User: The target is a four helix bundle protein from Flavobacteriales.

Target sequence: MPSIKFLKKEINNSIGEIIEDVYTWQLSNPNSDLKKSDLIIDKAISVFDDLILKIHKNRKEGKNNGFKIIKEDLNSAIVELNNSLSKLS

Starting nanobody, numbered sequentially along the chain: QVQLQESGGGLVQAGGSLRLSCAASRSSGIIIITNWYRQPPGMQRELVATIKRSGSTEYADSVKGRFTISRDRARNTVYLQMNSLKPEDTGVYYCNAYVWLSSGRLAEGYWGQGTQVTVSS

Folding the sequences together gives this model.
Amino acid sequence: MPSIKFLKKEINNSIGEIIEDVYTWQLSNPNSDLKKSDLIIDKAISVFDDLILKIHKNRKEGKNNGFKIIKEDLNSAIVELNNSLSKLS
Amino acid sequence: QVQLQESGGGLVQAGGSLRLSCAASRSSGIIIITNWYRQPPGMQRELVATIKRSGSTEYADSVKGRFTISRDRARNTVYLQMNSLKPEDTGVYYCNAYVWLSSGRLAEGYWGQGTQVTVSS
Repeated sequence: MPSIKFLKKEINNSIGEIIEDVYTWQLSNPNSDLKKSDLIIDKAISVFDDLILKIHKNRKEGKNNGFKIIKEDLNSAIVELNNSLSKLS
Repeated sequence: QVQLQESGGGLVQAGGSLRLSCAASRSSGIIIITNWYRQPPGMQRELVATIKRSGSTEYADSVKGRFTISRDRARNTVYLQMNSLKPEDTGVYYCNAYVWLSSGRLAEGYWGQGTQVTVSS
């Protein structure tokens, strides 16, 4: 099982990539409505906060396979966020 | 990297209004969430209002209906309109921003230096 440090780094990097992709889209589309793309950023941050809370909760409760479940939740969220991003163009 | 500067505080009578401003410096970061906190005399700092990047807002129960948070994206400034002020609204008001840095680091909280609001009866 990966360490807490490694898992937090994966969450940070995956969520960060989404935020940067959205920001790049916004810079390339200055005349477009920003509401939908801003909502993707809001969702990305919500996912980050939720997963960090789940890490802390798993540390205190000591649940088996907790980090595996958190990693699966991250992967599912990233798929959903990328789908939302693809719909902007 | 992001510098936040609050302004608009002062002395006002109960029932009055003030508008606080939080201006963010141009930087390499993306501001995602902006919060207003306040610290009443002798008490802990408490969250007052939040605005997310989409414009979604949340408020502490004690200020709902009286305070409005808003954003001017072009001026990189967040406002807190405070109406129907009460003596219990007295305190130092702090702007706090959750920022994604261009270096690929996740957002960190940045704080302004605070602006004093005093509501007299």

Structures and binding outcomes here are a model's predictions, not measurements. What does K52D do to the binder?

Reply: K52D is strongly disfavored by the calculation. Lys52, in CDR2, rests against the target's Asp42, and the mutant has no reliable predicted pose. Placing one carboxylate beside another probably causes repulsion, so the starting design stays.

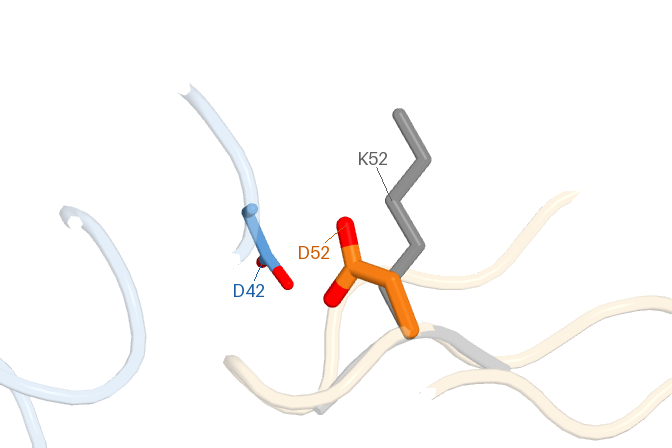
K52D is overlaid on the earlier pose, with the old side chain gray, the new one orange and target Asp42 blue. In every panel, a dashed line is a polar contact in that particular model; the description keeps to bonds found in a majority of the models.

User: What about K52R with L106E?

Reply: The calculation disfavors this pair, and the binding pose becomes uncertain. Arginine keeps the positive charge at 52, while glutamate replaces a CDR3 leucine that touches target Asn12 and Phe48. A charge near that phenylalanine could be costly, but either substitution may be responsible.

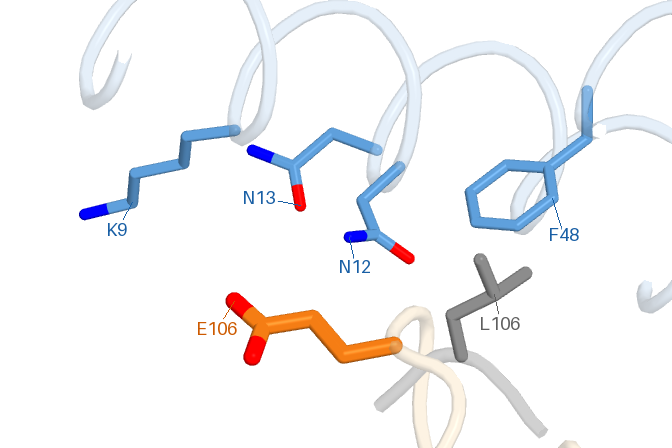
L106E is shown with target Lys9, Asn12, Asn13 and Phe48.

User: How does S54M fare?

Reply: S54M is heavily disfavored. Ser54, in CDR2, lies against target Asp38 and Leu39, hydrogen-bonds to Asp42, and makes backbone hydrogen bonds with Lys35 and Asp42. Methionine is longer and lacks the hydroxyl, which may explain why the model cannot place this mutant with confidence.

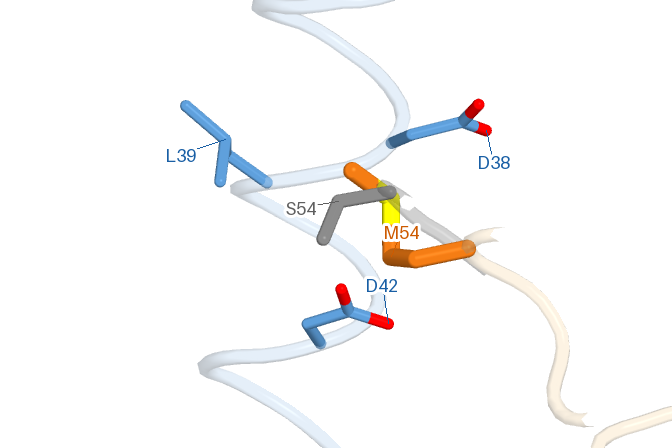
S54M appears beside target Asp38, Leu39 and Asp42.

User: And I32W?

Reply: The calculation disfavors I32W. Ile32, in CDR1, meets a hydrophobic patch formed by target Ile41 and Ile45. Tryptophan is hydrophobic too, but no dependable pose emerges, perhaps because its rings are too bulky there.

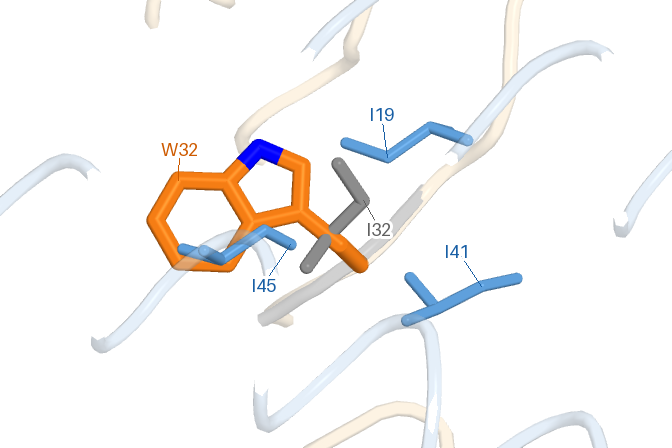
I32W is drawn with target Ile19, Ile41 and Ile45.

User: What happens with K52G?

Reply: This mutant is strongly disfavored. Glycine removes the side chain that meets target Asp42, and the pose is unresolved. Since glycine adds no negative charge, the lysine itself seems to contribute, plausibly through attraction to this acidic surface.

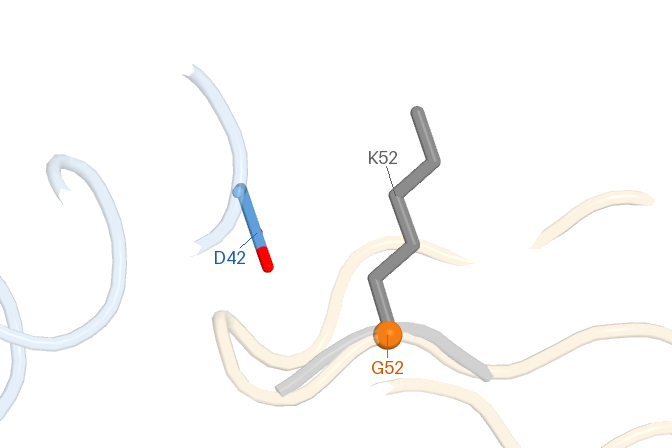
K52G is laid onto the earlier pose beside target Asp42.

User: What if S54R and Y98M come together?

Reply: Together they are disfavored, with no trustworthy pose. Arginine replaces the small serine bonded to target Asp42, and methionine replaces a CDR3 ring that leans on target Ile45. Crowding at 54 or losing the ring could each matter.

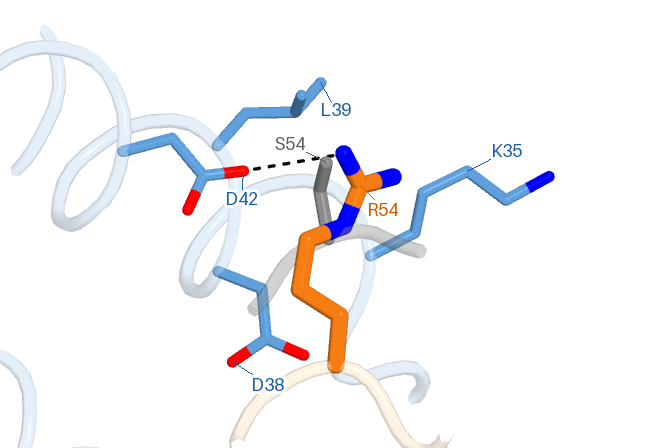
S54R is shown among target Lys35, Asp38, Leu39 and Asp42.

User: How about R53S with W100E?

Reply: The calculation disfavors the combination and settles on no clear pose. Arg53, in CDR2, forms a salt bridge with target Asp38 and a hydrogen bond with Gln26, both probably beyond serine's reach. Trp100, in CDR3, covers target Gly16 and Ile19 and hydrogen-bonds to Glu20, which could repel a glutamate. The two effects cannot be separated.

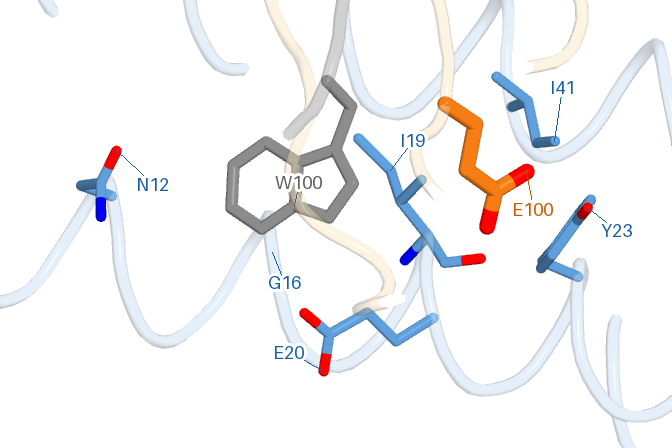
W100E is overlaid on the earlier pose with target Asn12, Gly16, Ile19, Glu20, Tyr23 and Ile41.

User: And W100F with G104K?

Reply: This mutant is disfavored, and its placement is uncertain. Phenylalanine stays aromatic but cannot donate tryptophan's hydrogen bond to target Glu20. Gly104, also in CDR3, has a backbone hydrogen bond to target Asn12 that lysine might disturb. Either could account for the result.

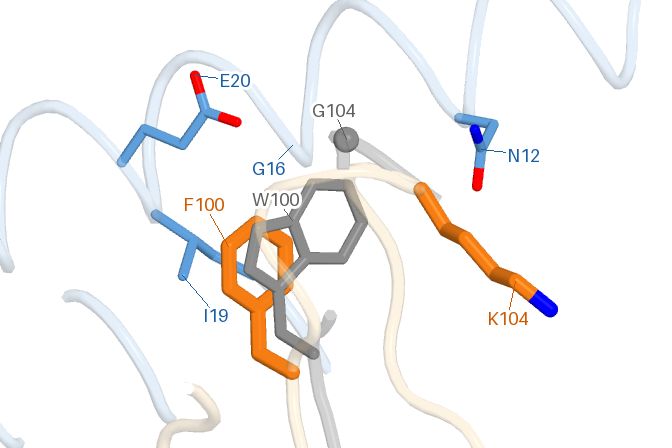
W100F and G104K appear with target Asn12, Gly16, Ile19 and Glu20.

User: What does G104S do?

Reply: G104S is favored by the calculation, making this the best design so far. The contacts do not explain why. Ser104 has no stable contact with the target, where glycine bonded to Asn12, and the binder's Leu106 loses both its backbone hydrogen bond to target Asn12 and its contact with Phe48.

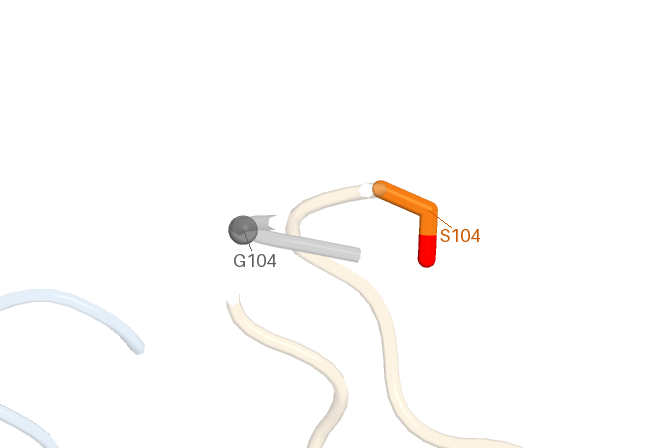
G104S is shown with the old binder laid onto the new pose and no target residue near enough to draw.

User: On that design, what about K52R with R53Q?

Reply: The pair is strongly disfavored and yields no convincing pose. Arginine changes the shape of the group facing target Asp42, while glutamine cannot keep Arg53's salt bridge to target Asp38. Neither substitution can be singled out, and both are dropped.

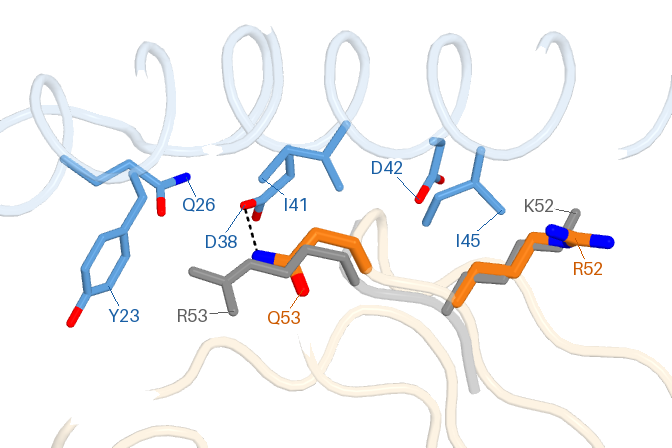
R53Q and K52R are drawn with target Tyr23, Gln26, Asp38, Ile41, Asp42 and Ile45.

User: How does S54Y come out?

Reply: The calculation heavily disfavors S54Y, leaving the pose in doubt. Tyrosine has a hydroxyl, but carries it on a large ring, probably too far out to copy serine's bond to target Asp42. As with methionine, size is a likely problem.

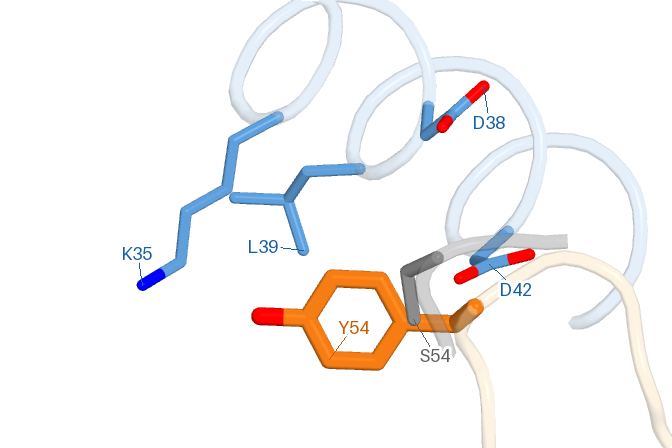
S54Y is shown beside target Lys35, Asp38, Leu39 and Asp42.

User: And R53Y?

Reply: R53Y is favored and joins G104S in the best design so far. Like arginine, tyrosine hydrogen-bonds to target Gln26, lies against Asp38 and Ile41, and keeps the backbone bond to Asp42. The salt bridge from 53 disappears, as does the contact between framework Arg73 and target Leu34. A positive charge thus seems dispensable at 53, and a rigid ring may fit this partly hydrophobic spot better.

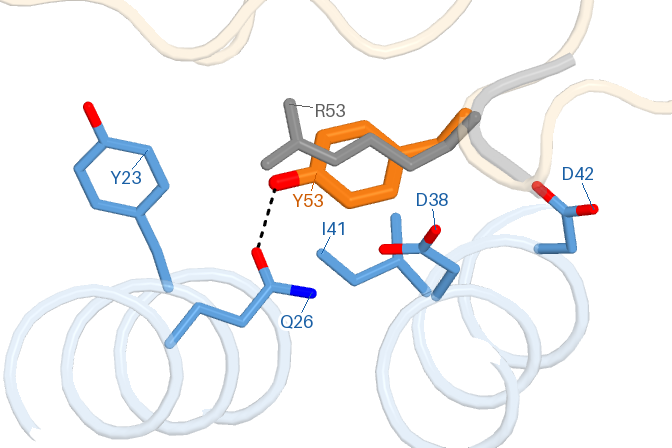
R53Y appears with target Tyr23, Gln26, Asp38, Ile41 and Asp42.

User: What about I30F with I33L?

Reply: These CDR1 substitutions are strongly disfavored together. Ile30 touches target Ile19 and Tyr23, whereas Phe30 reaches only Tyr23. Ile33 grazes target Ile45, while Leu33 makes no lasting contact. In CDR3, Trp100 loses its contact with target Asn12, and Arg105 its hydrogen bond to target Asn13. One or both new shapes may shift how the binder sits.

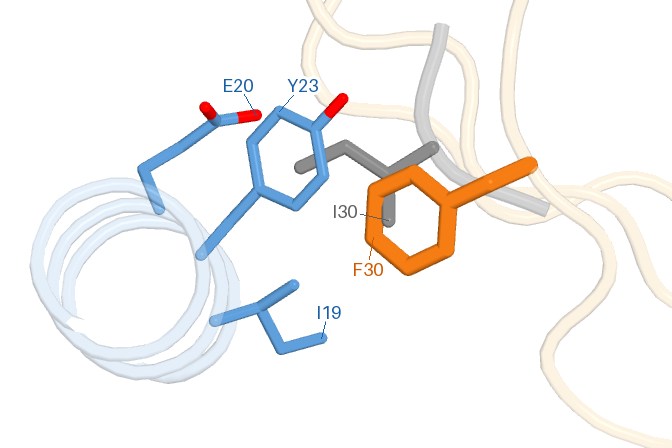
I30F is drawn with target Ile19, Glu20 and Tyr23.

User: What happens with L106T and A107I?

Reply: The calculation favors this CDR3 pair, and both enter the best design so far. Leu106 and Ala107 only brush target Asn12. Now Thr106 rests against it, while Ile107 makes a backbone hydrogen bond to it and nestles among target Ile15, Ile45 and Phe48. The binder's Ile32 also gains contact with target Ile19. Filling that hydrophobic patch is a plausible reason, though threonine may contribute.

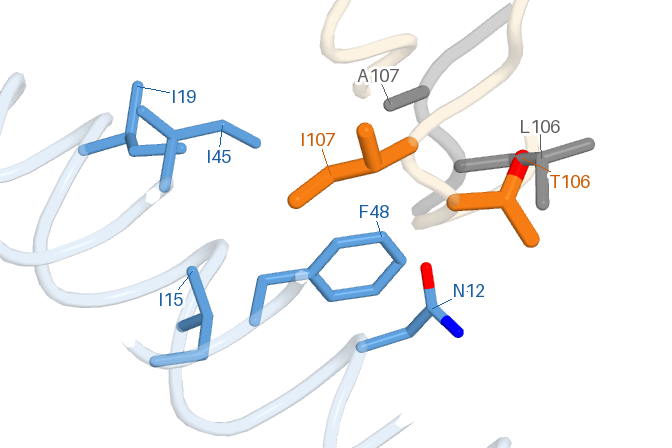
A107I and L106T are shown with target Asn12, Ile15, Ile19, Ile45 and Phe48.

User: How does Y53Q fare?

Reply: Y53Q is disfavored, so Tyr53 stays. Glutamine keeps the contacts with target Asp38, Ile41 and Asp42 but loses the hydrogen bond to Gln26, perhaps for lack of reach. The binder's Ile32 and Ile107 also part from target Ile19 and Ile45, respectively. A new salt bridge from Arg105 to target Glu17 apparently does not compensate.

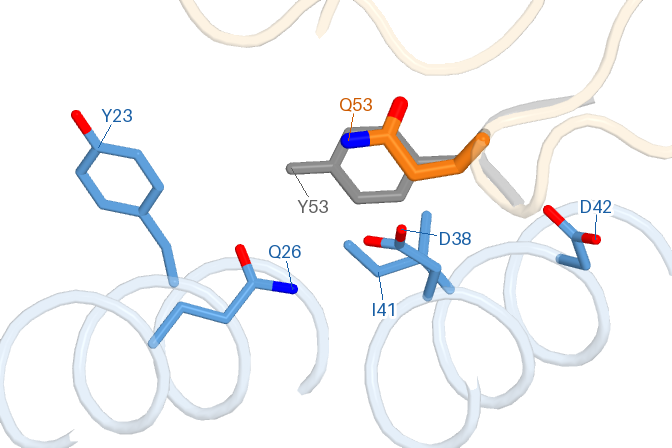
Y53Q appears beside target Tyr23, Gln26, Asp38, Ile41 and Asp42.

User: And S54K with I107V?

Reply: The calculation strongly disfavors this mutant and cannot position it reliably. Lysine might seem suited to target Asp38 and Asp42, but it replaces the compact, hydrogen-bonding serine with a long chain. Valine shortens the side chain reaching target Ile15, Ile45 and Phe48. This mutant alone cannot divide the cost between them.

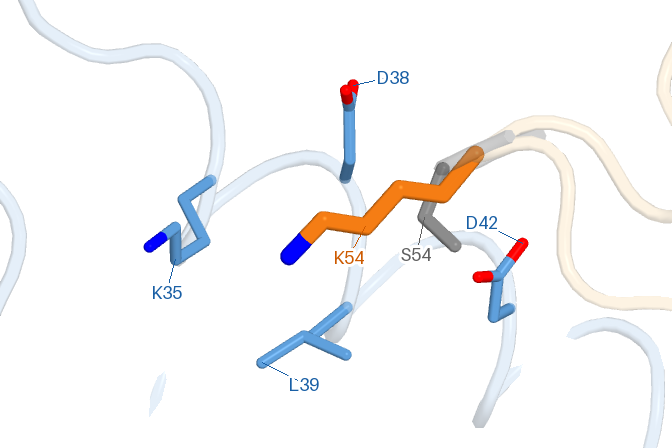
S54K is drawn with target Lys35, Asp38, Leu39 and Asp42.

User: What does I107V do by itself?

Reply: Alone, I107V is disfavored. With one carbon fewer, Val107 loses the contacts with target Ile15, Ile45 and Phe48 and the backbone bond to Asn12, which it now only skims. Isoleucine's reach appears to matter. The penalty is smaller than for the pair, suggesting that S54K adds a cost of its own.

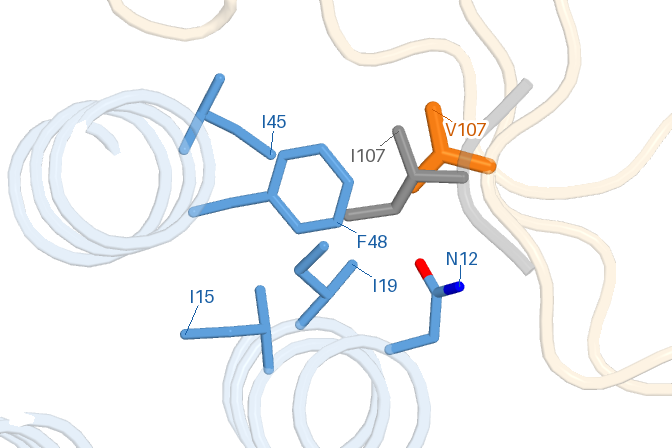
I107V is shown with target Asn12, Ile15, Ile19, Ile45 and Phe48.

User: Which design is best overall?

Reply: The design carrying R53Y, G104S, L106T and A107I is best. The calculation strongly favors it over the start, and its interface is predicted with confidence.

Its sequence is: QVQLQESGGGLVQAGGSLRLSCAASRSSGIIIITNWYRQPPGMQRELVATIKYSGSTEYADSVKGRFTISRDRARNTVYLQMNSLKPEDTGVYYCNAYVWLSSSRTIEGYWGQGTQVTVSS

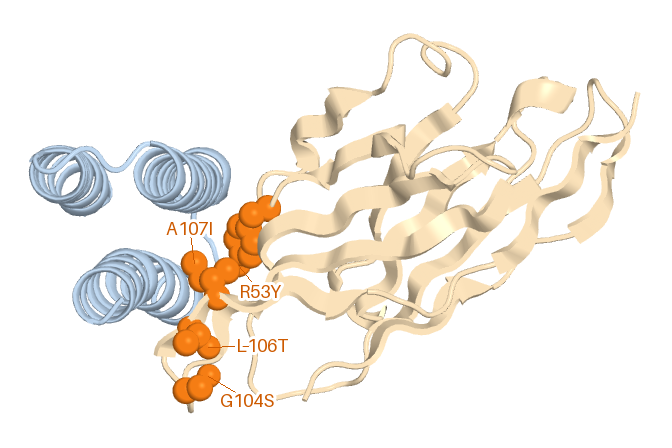
The whole final complex shows the target in pale blue and the binder in pale orange, with side chains that differ from the start as orange spheres.

User: What does this target want from a binder?

Reply: The predictions favor well-fitted hydrophobic side chains across its helices. The binder's Ile30, Ile32, Tyr98, Trp100 and Ile107 together cover target Ile15, Ile19, Tyr23, Ile45 and Phe48.

Around that patch they favor polar partners. In CDR2, that means lysine at 52 and a small serine at 54 facing target Asp42, with tyrosine at 53 reaching target Gln26. Framework Arg73 pairs with target Asp38. In CDR3, Trp100 and Arg105 engage target Glu20, while Thr106 and Ile107 meet target Asn12. Serine is preferred at 104 for no evident structural reason.

The predictions argue against aspartate or glycine at 52, glutamine at 53, large residues at 54, tryptophan at 32 and valine at 107. Replacing Ile30, Ile33, Tyr98 or Trp100 is also disfavored, though that evidence comes only from paired substitutions.